# Nanobody substitutions against an Ilumatobacteraceae DUF3263 domain-containing protein

Target sequence: MLSERHAAMLDFERSWWSNEEPRDQVVRARFQCSPENYQAELAAVLDDPAAMEHDPLVVRRLKRLRLRARQARIDGNVSAGSGEGVQA

Starting nanobody (numbered sequentially, like the target): QVQLVETGGGLVQAGGSLRLSCVASGGTGSIDIMGWFRQAPGKERDFVAGIVIDNEEPYYQDSVKGRFTISRDNAKNTVYLQMNSLKPEDTAVYYCKAVFYPEGSPLGVLEVWGRGTLVTVSS

Structure prediction before any mutation:
């Protein structure tokens, strides 16, 4: 079962970008953890099968983005600050 | 070093239409979401519309739903905001925003803003 906290994290990921407030400030205030710890916890949430039941669209989006980020690292460190910019 | 450039702003009469464009360059392969915010004189910058790049799912502020349409082209480097039935209340500087995840960052998320394009809707 997805915890109340983890459900709130997925709900935040669905809508956070549509607010003017900086993401890191909201993460610290709402989830009471560092952005680094938040990202680690979110990664574990994405791999929990209950997350897909809660919000399949957000989970699929974030898993796809995580996969693309991993691929950019494999393609050779050309993505400092941006993913695949040299490939356009 | 994602960079965003907005174009398409201008002066238009109420009831008219404009189409804004935002061109992204430099590291665009990891962009998750692109969208539009606006800032009227003396007000905070507010969300207008956004689009998830991979599946093109659109999101709209309620006040513009049905009047504005966000879309992107096949190249994935440009998003558009078609603004119809414009009202004087839509007058603002319109900013493009991109959200992306750079390689190697444990924080994982960067937000980039364009310089903005002015839209003036006269009554």
């Amino acid at each position: 079962m997805l915890s109340e906290r983890h459900a709130a994290m997925l709900d935040f990921e669905r809508s956070w970008w549509s607010n003017e407030e900086p993401r890191d400030q909201v993460v610290r205030a709402r989830f009471q953890c560092s952005p680094e710890n938040y990202q680690a916890e979110l990664a574990a949430v994405l791999d929990d099968p209950a997350a897909m039941e809660h919000d399949p669209l957000v989970v699929r989006r974030l898993k796809r983005l995580r996969l693309r980020a991993r691929q950019a690292r494999i393609d050779g460190n050309v993505s400092a600050g941006s993913g695949e910019g040299v490939q356009a | 070093q994602v960079q965003l450039v907005e174009t398409g702003g201008g002066l238009v009469q109420a009831g008219g239409s404009l189409r804004l464009s935002c061109v992204a360059s430099g590291g665009t392969g990891s962009i998750d979401i692109m969208g539009w915010f606006r800032q009227a004189p003396g007000k905070e910058r507010d969300f207008v519309a956004g689009i998830v790049i991979d599946n093109e799912e659109p999101y709209y502020q309620d006040s513009v739903k049905g009047r504005f349409t966000i879309s992107r082209d096949n190249a994935k480097n440009t998003v558009y905001l078609q603004m119809n039935s414009l009202k004087p209340e839509d007058t603002a500087v319109y900013y493009c925003k991109a959200v992306f995840y750079p390689e190697g960052s444990p924080l994982g998320v960067l937000e980039v803003w364009g310089r903005g394009t002015l839209v003036t809707v006269s009554s």

All structures and binding outcomes here were computed, and none was measured.

## G29F

In the nanobody's CDR1, the backbone of G29 formed a hydrogen bond with target R68. The G29F variant ranked about level with the starting sequence and was not kept. The pose shifted and F29 packed against target A72, apparently trading one contact for another of similar worth.

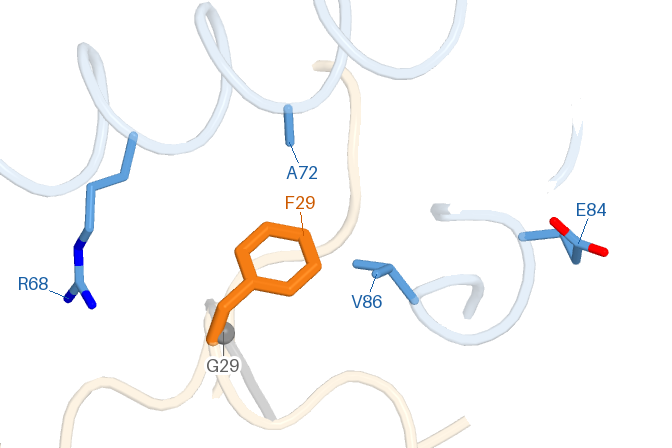
G29F near target R68 and A72, with the old side chain gray, the new one orange and target residues blue. Only one of the repeated predictions is pictured each time, with dashes for its possible hydrogen bonds; a bond that most other predictions lack is treated as absent in the text.

## D32E

CDR1 residue D32 lay against target R61 and L65, forming a salt bridge with R61. D32E left the ranking essentially unchanged and was set aside. The longer acid still touched L65 but paired with target R68, suggesting that either arginine could serve as its partner.

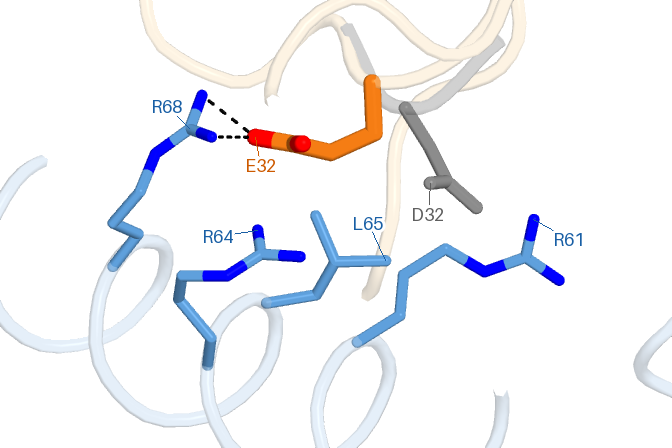
D32E with target R61, R64, L65 and R68.

## V52I

V52, in CDR2, packed against target R61. The V52I variant ranked far better and became the parent sequence. I52 touched the same arginine in a shifted pose. Its extra methylene may have fitted better against the aliphatic part of R61, although no new partner accounted for so large a gain.

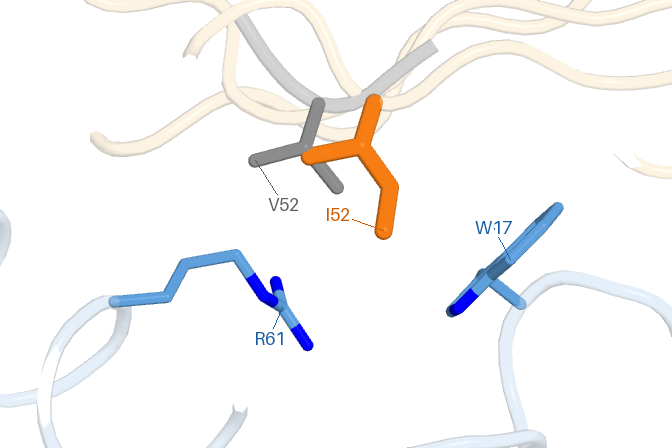
V52I with target W17 and R61.

## G50F

CDR2 residue G50 only grazed target W17. With G50F, the design ranked worse than the parent sequence. F50 packed on W17, and nanobody D54 gained contact with target R64, but framework F47 lost its hold on W17. The added ring may have disturbed the existing packing around this tryptophan.

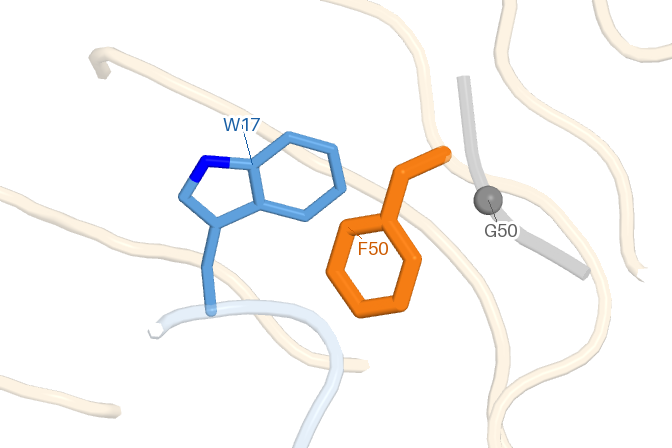
G50F beside target W17.

## G50R and E111Y

G50R again replaced the glycine beside target W17. E111Y replaced a CDR3 glutamate that lay against target W16, P22 and R23 and hydrogen-bonded to the R23 backbone. Together they ranked far worse, and no reliable binding pose emerged. Crowding near W17 or loss of the glutamate's bond could have been responsible, but this variant could not separate them.

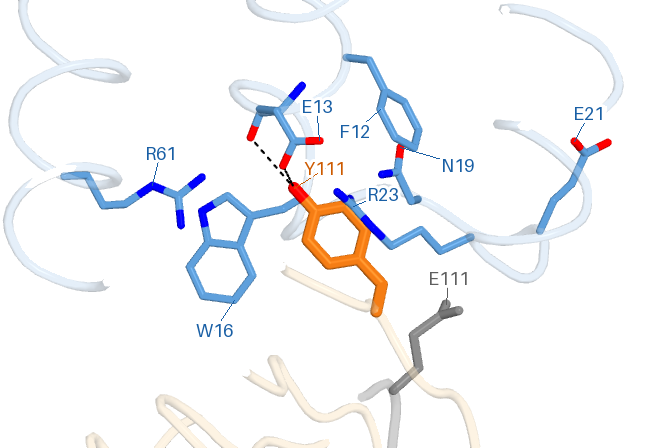
E111Y with target residues including W16, N19, E21 and R23.

## G108Y

G108, in CDR3, made no consistent contact with the target. G108Y ranked much like the parent sequence and was not retained. The tyrosine reached target E36, and nanobody D54 met target R64 as the pose moved, but these additions evidently brought little net benefit.

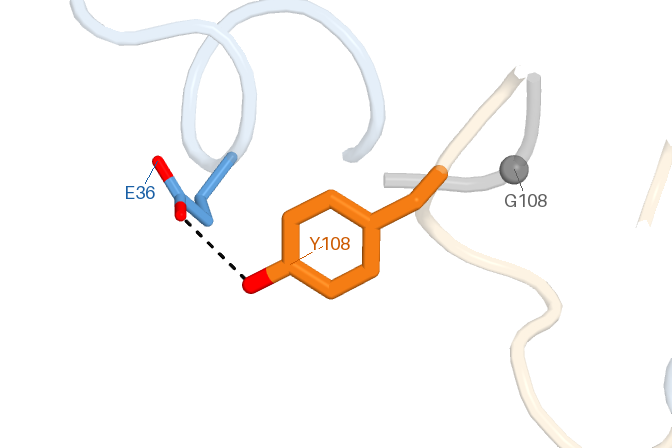
G108Y near target E36.

## G50T

G50T placed a small, branched side chain where the nanobody's glycine skimmed target W17. The variant ranked far worse and could not be placed confidently on the target. Since threonine fared worse than phenylalanine, bulk alone was not the explanation. The site may depend on glycine's backbone freedom as well as the space it leaves.

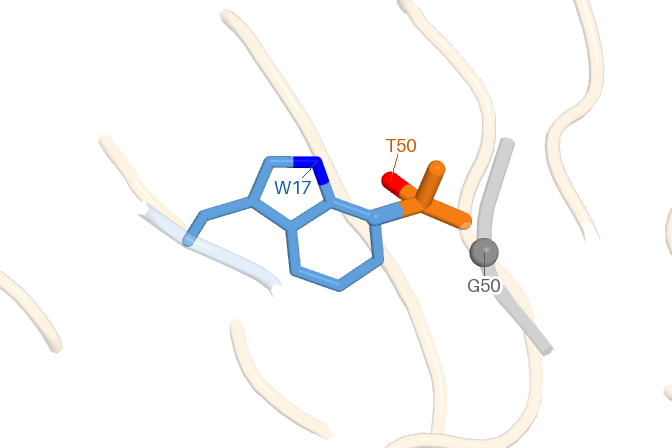
G50T beside target W17.

## E103I and G104R

In CDR3, E103 packed on target A72, while G104 brushed target R73. Combining E103I and G104R made no appreciable difference to the ranking, and neither was kept. I103 remained against A72 and R104 reached target E84. The substitutions may each have been neutral or may have offset one another.

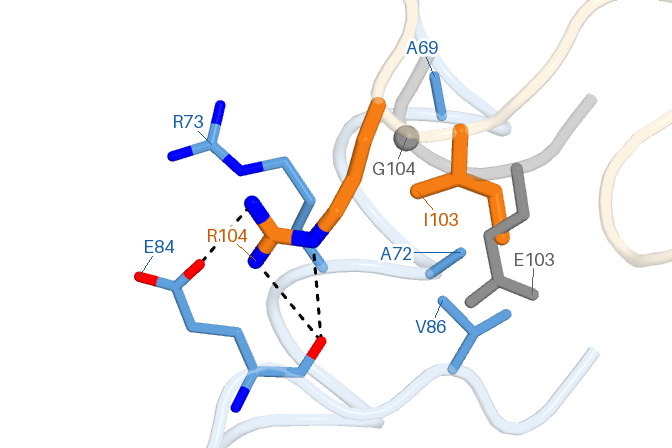
E103I and G104R with target A69, A72, R73 and E84.

## S30T and E103S

S30T altered a CDR1 serine in slight contact with target R68, and E103S shortened the CDR3 residue resting on target A72. This variant ranked better and became the parent sequence. In the shifted pose, T30 packed on target L65, S103 stayed against A72, and nanobody D54 contacted target R64. Threonine's methyl group plausibly suited the leucine, but neither substitution was tested alone.

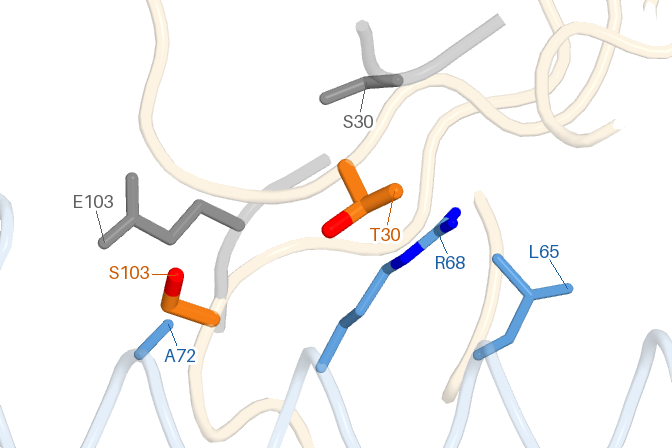
S30T and E103S with target L65, R68 and A72.

## I33A

CDR1 residue I33 packed against target W17. Trimming it in I33A gave a variant that ranked far worse. A33 still touched W17, and nanobody V99 joined it as the pose moved, while nanobody T28 lost contact with target V78. Alanine probably covered too little of the indole ring to replace isoleucine.

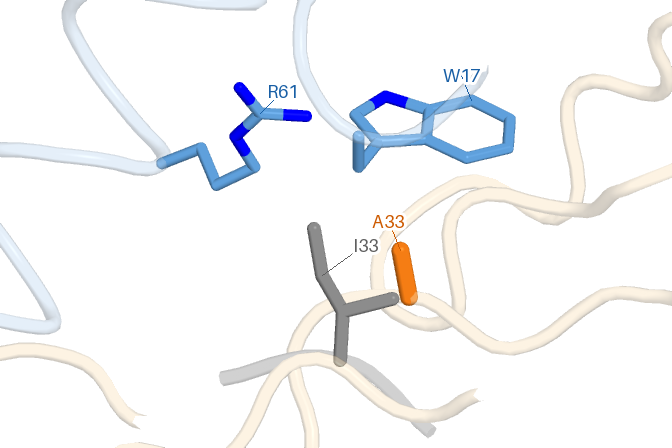
I33A with target W17 and R61.

## L107P

L107, in CDR3, made only glancing contact with target Q39. The L107P variant ranked worse. Proline touched Q39 just as lightly, and the contact between nanobody T28 and target V78 disappeared. Local contacts did not explain the decline, though a second proline directly after P106 may have restricted the loop.

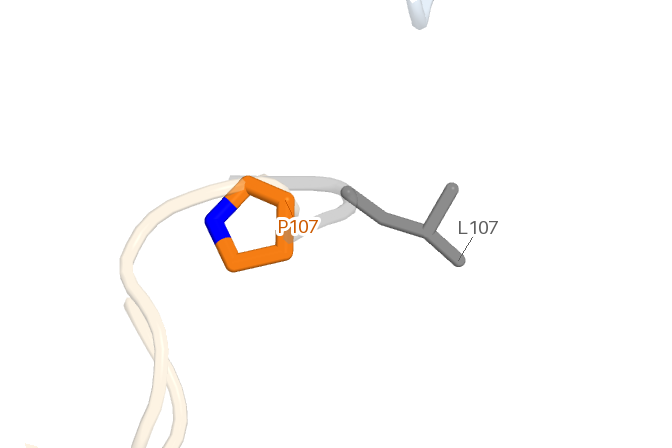
Close-up of L107P.

## F100H

CDR3 residue F100 had no steady partner on the target. F100H ranked on a par with the parent sequence and was not carried forward. H100 likewise stayed out of the interface. Nanobody L107 gained packing on target A43 and R66 while nanobody T28 left target V78, changes that may have balanced out.

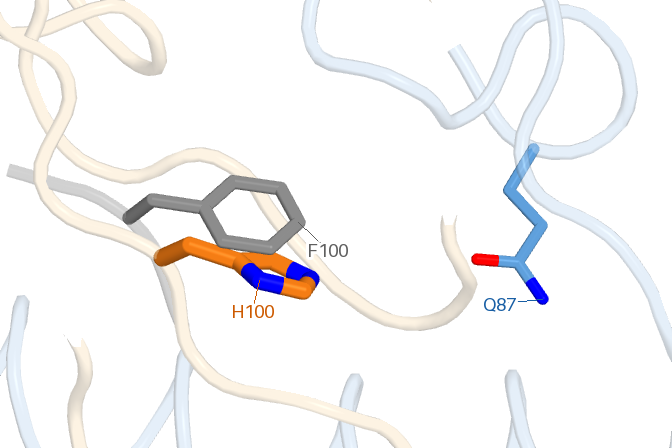
F100H with target Q87.

## K97H

K97, at the base of CDR3, donated a hydrogen bond to the backbone of target W17. After K97H, the design ranked far worse and lacked a dependable pose. Histidine is shorter and mostly uncharged, so it probably could not reproduce the lysine's bond.

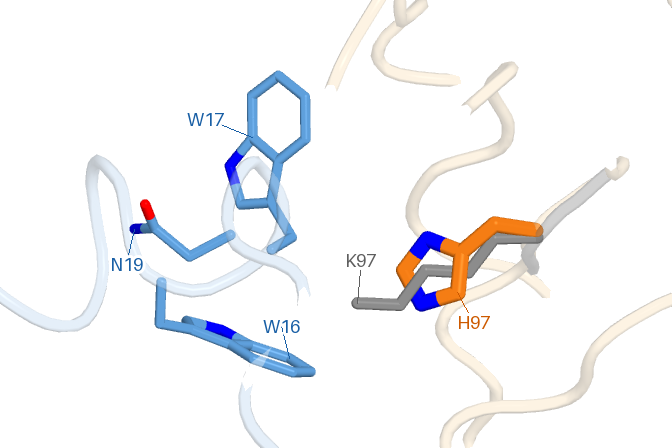
The K97H variant laid onto the earlier design's pose, with target W16, W17 and N19.

## E111L

E111L put a nonpolar side chain in place of the glutamate that touched target W16, P22 and R23 and bonded to the R23 backbone. It ranked far worse, with no confidently modelled complex. Leucine offers packing surface but cannot accept a side-chain hydrogen bond, which pointed to the importance of the carboxylate.

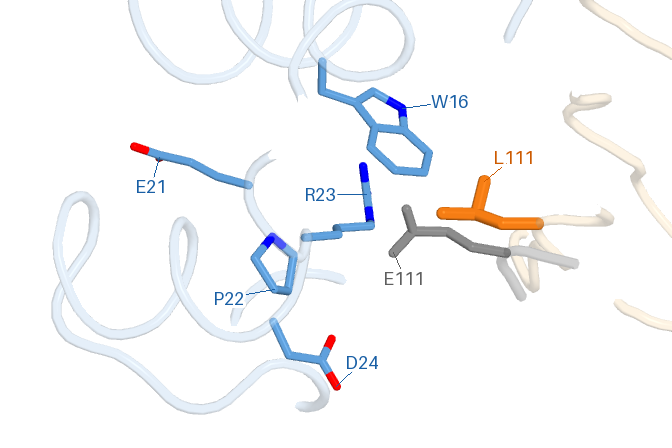
E111L with target W16, E21, P22, R23 and D24.

## S105L

CDR3 residue S105 had no lasting contact with the target. The S105L variant ranked far better and became the parent sequence. L105 itself only grazed target A69, but its neighbors engaged as the pose shifted. Nanobody G104 formed a backbone-to-backbone hydrogen bond with A69, while P106 packed on A69 and bonded through its backbone to target Q39. Nanobody T28 and I52 lost their contacts with target V78 and R61, respectively. The benefit was probably indirect, with leucine favoring a loop shape that fitted the target helices.

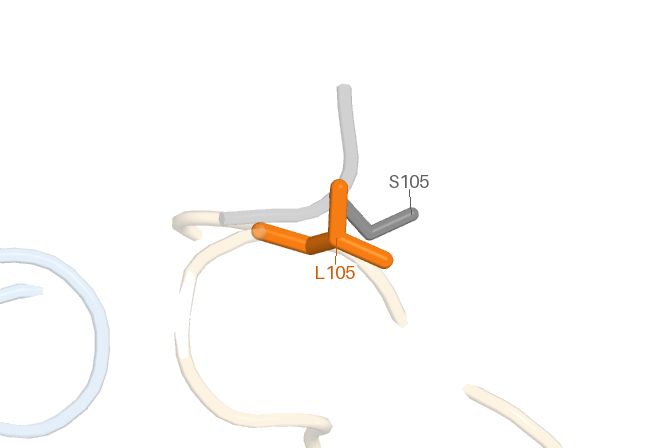
Close-up of S105L.

## E111A

In the new parent sequence, E111 still packed on target W16 and R23 and bonded to the R23 backbone. Reducing it to alanine in E111A produced a variant that ranked far worse. A111 scarcely reached W16. The pose shifted, bringing nanobody I52, K97 and W113 into contact with target R61, N19 and E20, respectively. However, nanobody P106 and L107 lost their interactions with target Q39, and P106 left target R70. As with leucine, the missing carboxylate was the likely cause, here apparently unsettling CDR3 more widely.

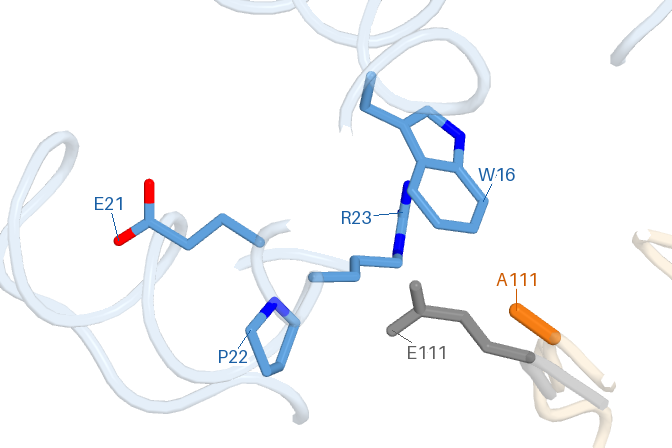
E111A with target W16, E21, P22 and R23.

## Final design and target preferences

The best design carried S30T, V52I, E103S and S105L, ranked far better than the starting nanobody, and had a confidently predicted interface.

Final sequence: QVQLVETGGGLVQAGGSLRLSCVASGGTGTIDIMGWFRQAPGKERDFVAGIIIDNEEPYYQDSVKGRFTISRDNAKNTVYLQMNSLKPEDTAVYYCKAVFYPSGLPLGVLEVWGRGTLVTVSS

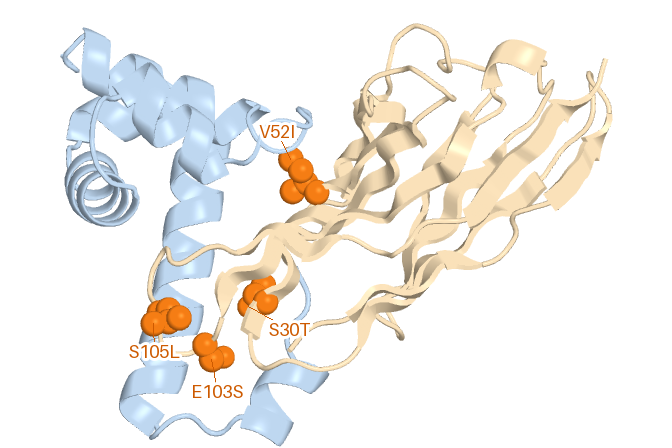
The final complex, with the target pale blue, the nanobody pale orange and the substituted side chains as orange spheres.

The predictions favored hydrophobic cover for the target's W16–W17 loop, together with hydrogen bonds to the nearby backbone. Nanobody I33, F47 and Y59 packed on W17, and V99, V109 and E111 on W16. Lysine at nanobody position 97 and glutamate at 111 bonded to the backbones of target W17 and R23. Framework F37 and R45 extended this surface, with R45 pairing with target E20.

Along the target's arginine-rich helix, the models favored acids beside nonpolar packing. Nanobody D32 and D54 formed salt bridges with target R61 and R64, while T30 and Y101 rested on target L65. In CDR3, G104 and P106 engaged target A69 and R73, and L107 lay against target Q39, L42, A43, L46 and R66. Isoleucine at 52 and leucine at 105 were favored despite little direct contact in the final model.

The predictions argued against replacing nanobody G50, K97 or E111, shrinking I33, or placing proline at 107. Larger side chains that reached new target residues from positions 29 and 108 brought no predicted advantage.